Side-chain recognition of ribosomal protein uL23 by an antibody Fv

The site on large ribosomal subunit protein uL23 poses a problem of mixed chemistry. Aliphatic and aromatic side chains lie among lysines, arginines and exposed backbone, so a binder must cover nonpolar surface while satisfying the polar groups it takes out of water. Every structure and binding outcome here comes from computation, and none from measurement.

Target sequence: MDAKINYPVISEKAVNMIETQNKITFIVTKDATKPEVKKAVEDRYKVKVEKVNMLRDMNGRKKAIVKLTKEFKASELASKIGMI

Starting Fv: VH: EVQLQQSGTVLARPGASVKMSCEASGYDFTDLYFHWVKQRPGQGLEWIGAIKLESGETSYIQKFKGKAKLTAVTSTTSVYMELSSLTNEDSAVYYCTLSIMLNNLLYWGQGTLVTVSA VL: EIVLTQSPVTLSVTPGDSVSLSCRASRDVDDLLHWFQQTSHESPRLLIKYISRRASGIPSRFSGSGSGTDFTLSINSVETEDFGMYFCQQGLGLPLTFGGGTKLEIK

Residues are numbered sequentially along each chain, not by an antibody convention. Binder residues are marked heavy-chain or light-chain, and unmarked residues belong to the target.

1. Computed against the starting design, heavy-chain p.Asn104Leu is positive for binding. In CDR-H3, asparagine only grazes Ile81 and Gly82, whereas leucine packs against Gly82, although heavy-chain Leu106 loses its own contact there. Glycine leaves its backbone accessible, and a nonpolar side chain plausibly covers it at less cost in desolvation than an amide. The mutation is carried forward.

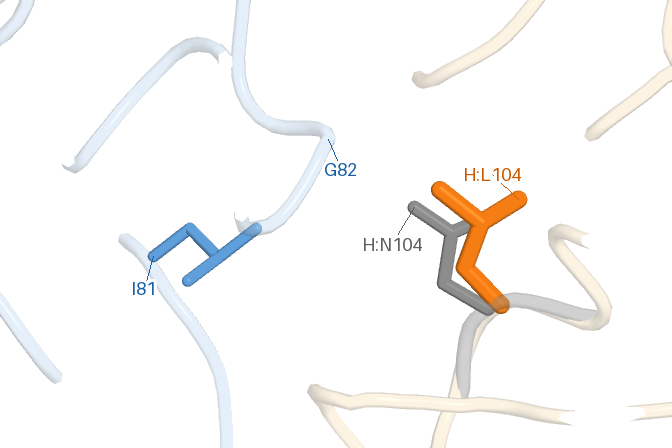
Heavy-chain p.Asn104Leu near Ile81 and Gly82, with the old side chain gray, the new one orange and target residues blue. Dashes in these pictures mark polar contacts in a single prediction; the description keeps to bonds found in a majority of the models.

2. As a variant of the best design so far, light-chain p.Lys49Leu is predicted to be a weaker binder. This framework lysine lies against Gly82 and Ile84 and hydrogen-bonds to their backbone. The variant cannot be placed with confidence, but leucine's lack of a side-chain donor is a likely cause. Lysine stays.

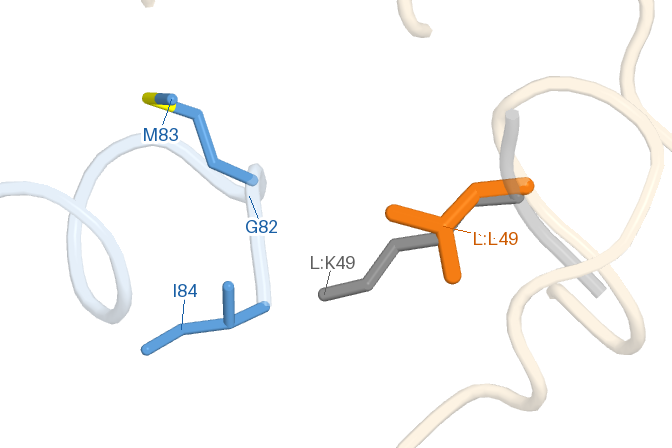
Light-chain p.Lys49Leu with Gly82, Met83 and Ile84.

3. In silico, combining heavy-chain p.Ile51Trp with light-chain p.Asp30Gly lowers affinity relative to the best design so far. The CDR-H2 isoleucine hardly reaches Met1, while the CDR-L1 aspartate hydrogen-bonds to Tyr7 and forms a salt bridge with Arg61. No reliable pose emerges. Either the missing carboxylate or the bulky indole could be responsible, and neither mutation is kept.

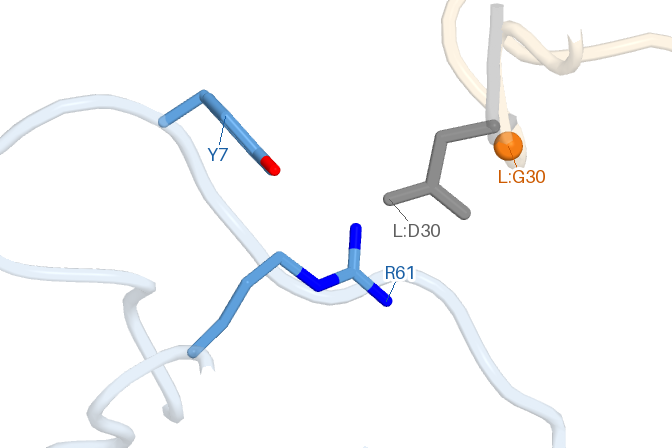
Light-chain p.Asp30Gly with Tyr7 and Arg61.

4. Computed against the best design so far, light-chain p.Leu32His is strongly negative for binding. The CDR-L1 leucine rests on Tyr7, and the histidine's position is uncertain. A rigid, polar ring may fit this contact poorly, and the mutation is dropped.

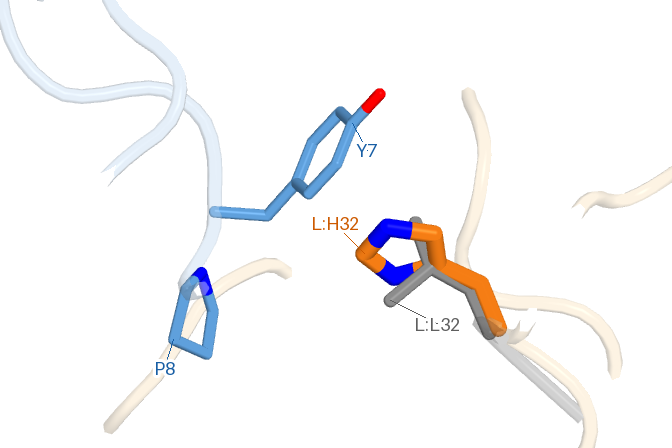
Light-chain p.Leu32His with Tyr7 and Pro8, the variant laid onto the earlier design's pose.

5. Heavy-chain p.Thr30Gly is predicted to make a weaker binder than the best design so far. In CDR-H1, threonine hydrogen-bonds to the Asp43 backbone and packs against Lys46. Glycine offers only a main-chain hydrogen bond with the Arg44 backbone, apparently too little to replace the side chain, and it may also loosen the loop. Threonine stays.

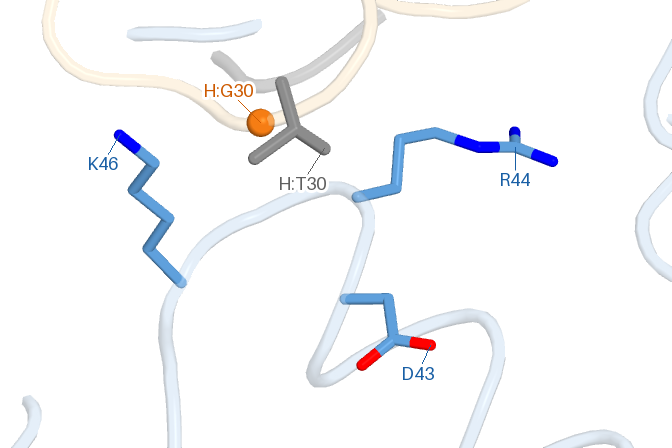
Heavy-chain p.Thr30Gly with Asp43, Arg44 and Lys46.

6. In silico, the affinity of the light-chain p.Tyr50Arg variant falls far below that of the best design so far. The CDR-L2 tyrosine covers Pro8, Ile10 and Met83. The variant has no dependable pose, but a flexible cation is probably a poor substitute for an aromatic face on this nonpolar patch. Tyrosine stays.

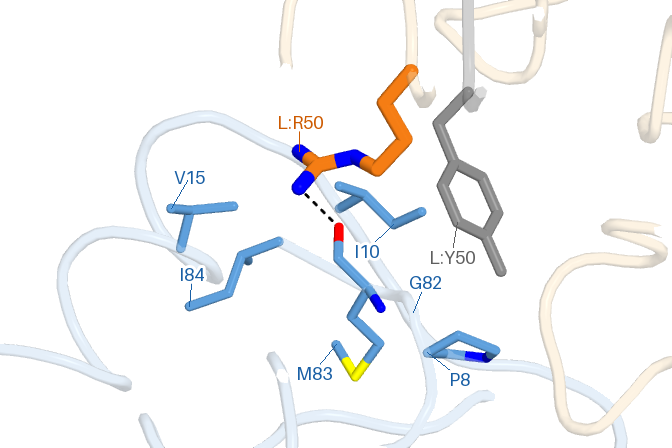
Light-chain p.Tyr50Arg with Pro8, Ile10 and Met83.

7. Computed against the best design so far, light-chain p.Leu32Val is strongly positive for binding. Valine packs against Tyr7 as leucine does, while light-chain Asp30 gains packing with Arg61 and heavy-chain Leu106 returns to Gly82. The shorter side chain may let the surfaces settle together while remaining nonpolar, which histidine would not allow. The mutation is carried forward.

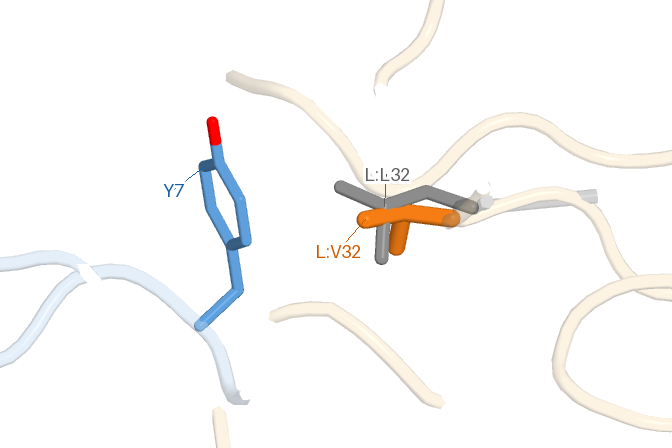
Light-chain p.Leu32Val with Tyr7.

8. As a variant of the best design so far, heavy-chain p.Asp28Thr is predicted to bind about equally well. The CDR-H1 aspartate forms a salt bridge with Lys80 and a hydrogen bond from its backbone to Lys46, whereas threonine merely brushes Lys80. The ion pair may barely repay the cost of desolvating its charges. With no gain, aspartate stays.

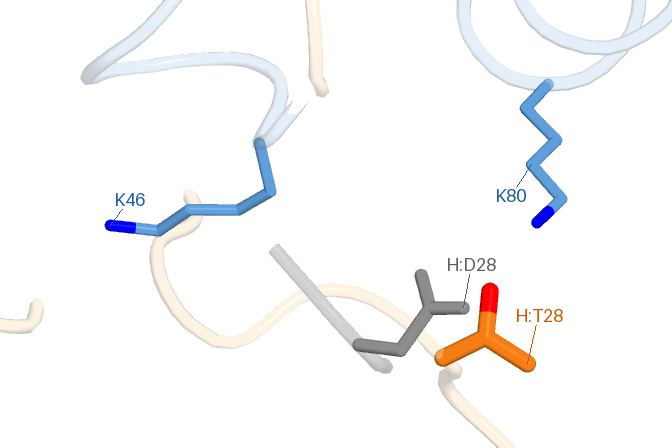
Heavy-chain p.Asp28Thr with Lys46 and Lys80.

9. In silico, heavy-chain p.Phe29Leu together with heavy-chain p.Leu102Arg sharply reduces affinity relative to the best design so far. The CDR-H1 phenylalanine spans Tyr45, Leu77, Lys80 and Ile81, but leucine retains only Lys80. In CDR-H3, arginine gives up leucine's packing with Met1 and just skims Asn6. Heavy-chain Tyr33 also leaves Met1 and Arg44, while heavy-chain Asp31 gains contact with Arg44. Lost nonpolar coverage is a likely cause, though the mutations cannot be judged separately. Both are dropped.

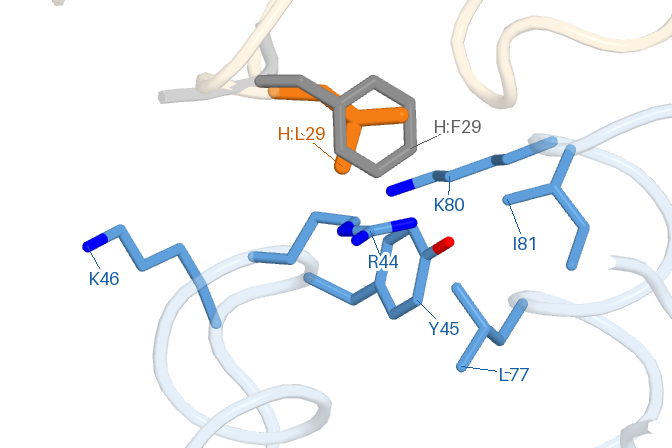
Heavy-chain p.Phe29Leu with Tyr45, Leu77, Lys80 and Ile81.

10. Computed against the best design so far, heavy-chain p.Thr30Ile with light-chain p.Val32Gln is negative for binding. Isoleucine packs against Lys80 in place of threonine's partner, Lys46. Glutamine keeps the Tyr7 contact and hydrogen-bonds to the Pro8 backbone, and light-chain Asp31 and Arg53 form new contacts with Ile10. These additions do not explain the decline, which could stem from either mutation. Neither is kept.

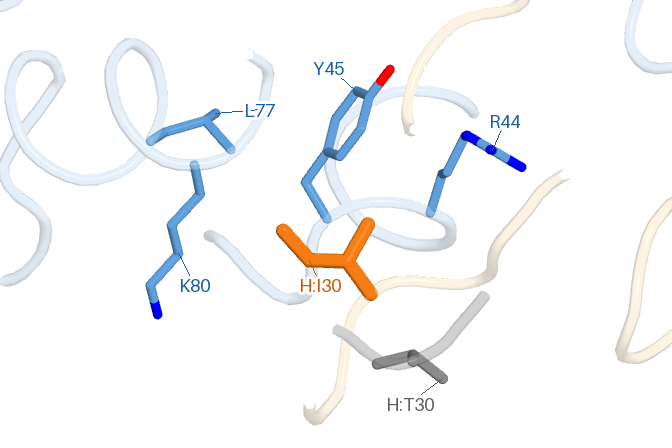
Heavy-chain p.Thr30Ile with Arg44, Tyr45, Leu77 and Lys80, the old binder laid onto the new pose.

11. Heavy-chain p.Lys52Trp is predicted to make a much weaker binder than the best design so far. The CDR-H2 lysine sits near the like charge of Arg44, and tryptophan removes that pairing and packs against Met1. However, heavy-chain Ile100 loses its backbone hydrogen bond to Arg44, and heavy-chain Leu106 leaves Gly82. The large ring may displace CDR-H3, outweighing any electrostatic relief. Lysine stays.

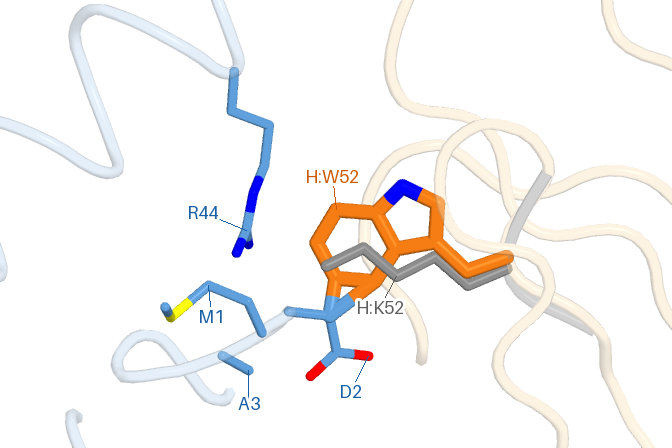
Heavy-chain p.Lys52Trp with Met1 and Arg44.

12. In silico, heavy-chain p.Asp28Thr with light-chain p.Leu92Asp leaves affinity far below that of the best design so far. The pair removes the aspartate that pairs with Lys80 and the CDR-L3 leucine that rests on Tyr7, and the resulting pose is uncertain. Since p.Asp28Thr alone is about neutral, the likelier cause is a carboxylate replacing nonpolar packing at the aromatic ring. Both are dropped.

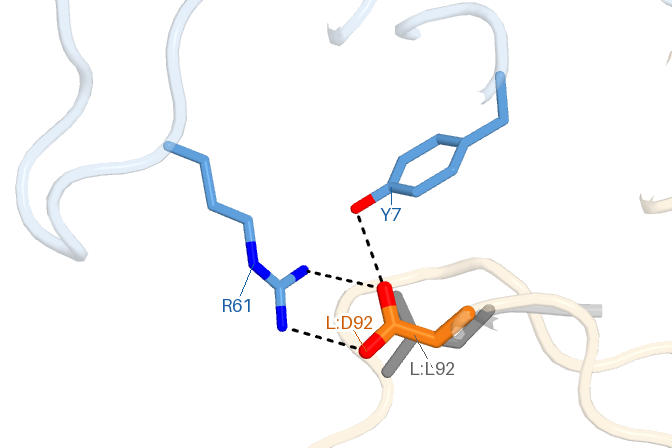
Light-chain p.Leu92Asp with Tyr7 and Arg61.

13. Computed against the best design so far, heavy-chain p.Asp28Asn with heavy-chain p.Asn103Leu is strongly negative for binding. The first neutralizes the partner of Lys80, and the second replaces a CDR-H3 asparagine in glancing contact with Asn6, Tyr7 and Pro8. The variant cannot be reliably placed. Threonine shows that the charge is dispensable, which hints at the CDR-H3 change, but neither mutation is tested alone. Neither is kept.

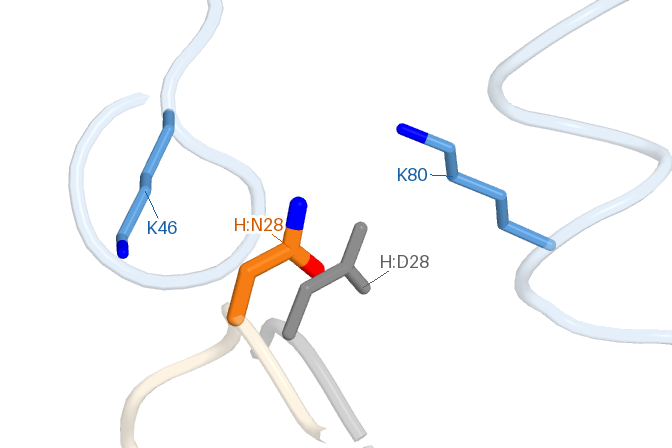
Heavy-chain p.Asp28Asn with Lys46 and Lys80.

14. As a variant of the best design so far, heavy-chain p.Ile100Thr is predicted to bind much more weakly. The CDR-H3 isoleucine packs against Tyr45 and Ile81, and its backbone hydrogen-bonds to Arg44. Threonine still touches Ile81 and hydrogen-bonds to its backbone, but the main-chain bond shifts to Tyr45, and packing there is lost. Heavy-chain Leu106 also leaves Gly82. New hydrogen bonds, including some elsewhere, seem unable to replace the nonpolar fit. Isoleucine stays.

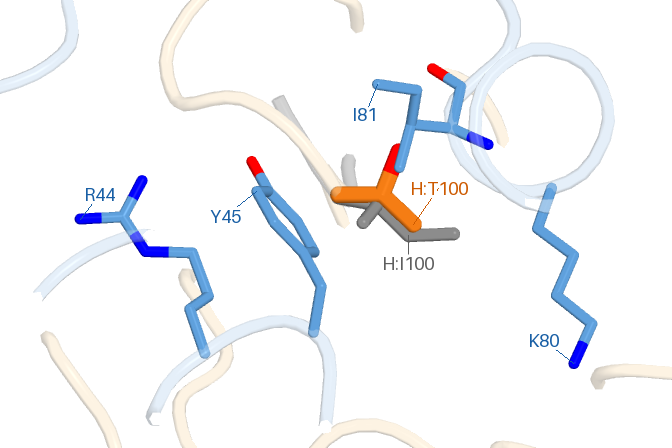
Heavy-chain p.Ile100Thr with Arg44, Tyr45 and Ile81.

15. In silico, the affinity of the heavy-chain p.Met101Ala variant drops steeply relative to the best design so far. The CDR-H3 methionine reaches Tyr7, Pro8, Phe26 and Ile81, while alanine only grazes Pro8, Tyr45 and Ile81. Heavy-chain Asp31 loses its salt bridge with Arg44, and heavy-chain Leu106 its contact with Gly82. Emptying this hydrophobic space probably unsettles the wider interface. Methionine stays.

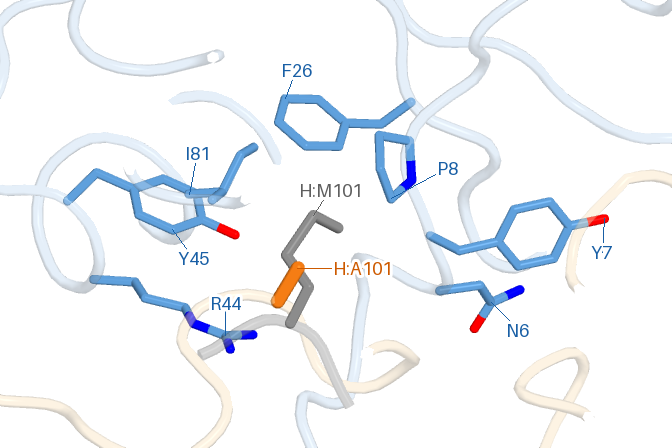
Heavy-chain p.Met101Ala with Tyr7, Pro8, Phe26 and Ile81.

16. Computed against the best design so far, light-chain p.Arg27Ile with light-chain p.Asp31Ser is positive for binding. Neither CDR-L1 position touches the target consistently, before or after, so contacts do not explain the gain. An indirect effect on the loop is possible, and neither mutation can be credited alone. Both are carried forward.

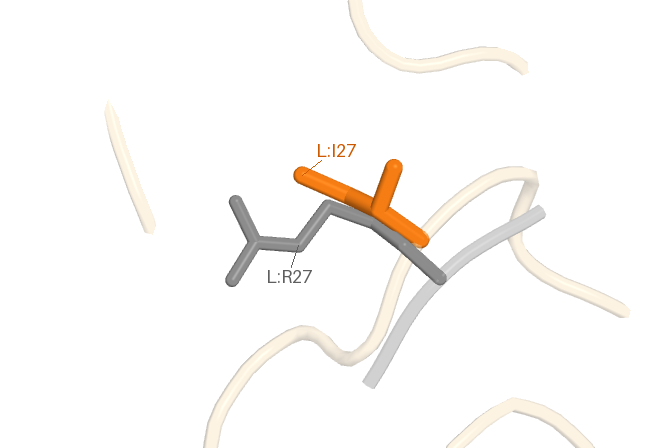
Light-chain p.Arg27Ile, with no target residue close enough to be drawn.

The best design overall carries heavy-chain p.Asn104Leu and light-chain p.Arg27Ile, p.Asp31Ser and p.Leu32Val. It is predicted to bind far better than the starting design, and its interface is modelled with confidence.

Final Fv: VH: EVQLQQSGTVLARPGASVKMSCEASGYDFTDLYFHWVKQRPGQGLEWIGAIKLESGETSYIQKFKGKAKLTAVTSTTSVYMELSSLTNEDSAVYYCTLSIMLNLLLYWGQGTLVTVSA VL: EIVLTQSPVTLSVTPGDSVSLSCRASIDVDSVLHWFQQTSHESPRLLIKYISRRASGIPSRFSGSGSGTDFTLSINSVETEDFGMYFCQQGLGLPLTFGGGTKLEIK

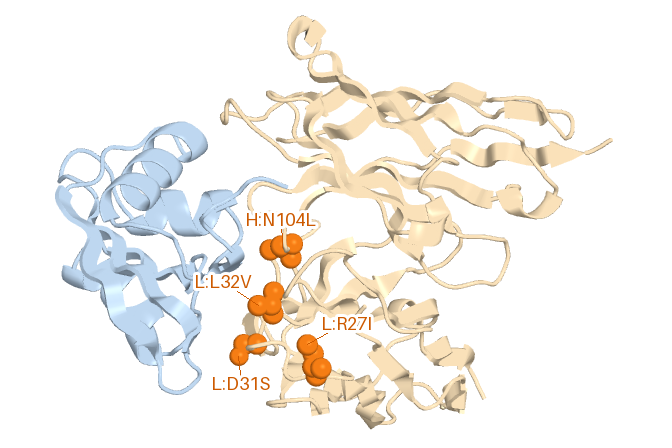
The final complex, with the target pale blue, the binder pale orange and side chains that differ from the start as orange spheres.

The predictions favor closely fitted nonpolar side chains. Heavy-chain Ile100 and Met101 cover the surface around Tyr45, Ile81, Pro8 and Phe26, and heavy-chain Leu104 suits Gly82. Heavy-chain Phe29 probably helps at Tyr45 and Leu77, though it is changed only in a pair. Tyr7 prefers a compact valine at light-chain position 32 and, apparently, leucine at light-chain position 92, while Pro8 and Ile10 favor the aromatic light-chain Tyr50.

Among polar residues, the predictions favor light-chain Lys49 as a donor to the Gly82 and Ile84 backbone, threonine at heavy-chain position 30 and, less certainly, light-chain Asp30 opposite Arg61. The salt bridge to Lys80 appears optional. They disfavor placing charged or polar groups on the nonpolar patches, shrinking heavy-chain Met101, and inserting tryptophan at heavy-chain position 52, even though it removes a like charge.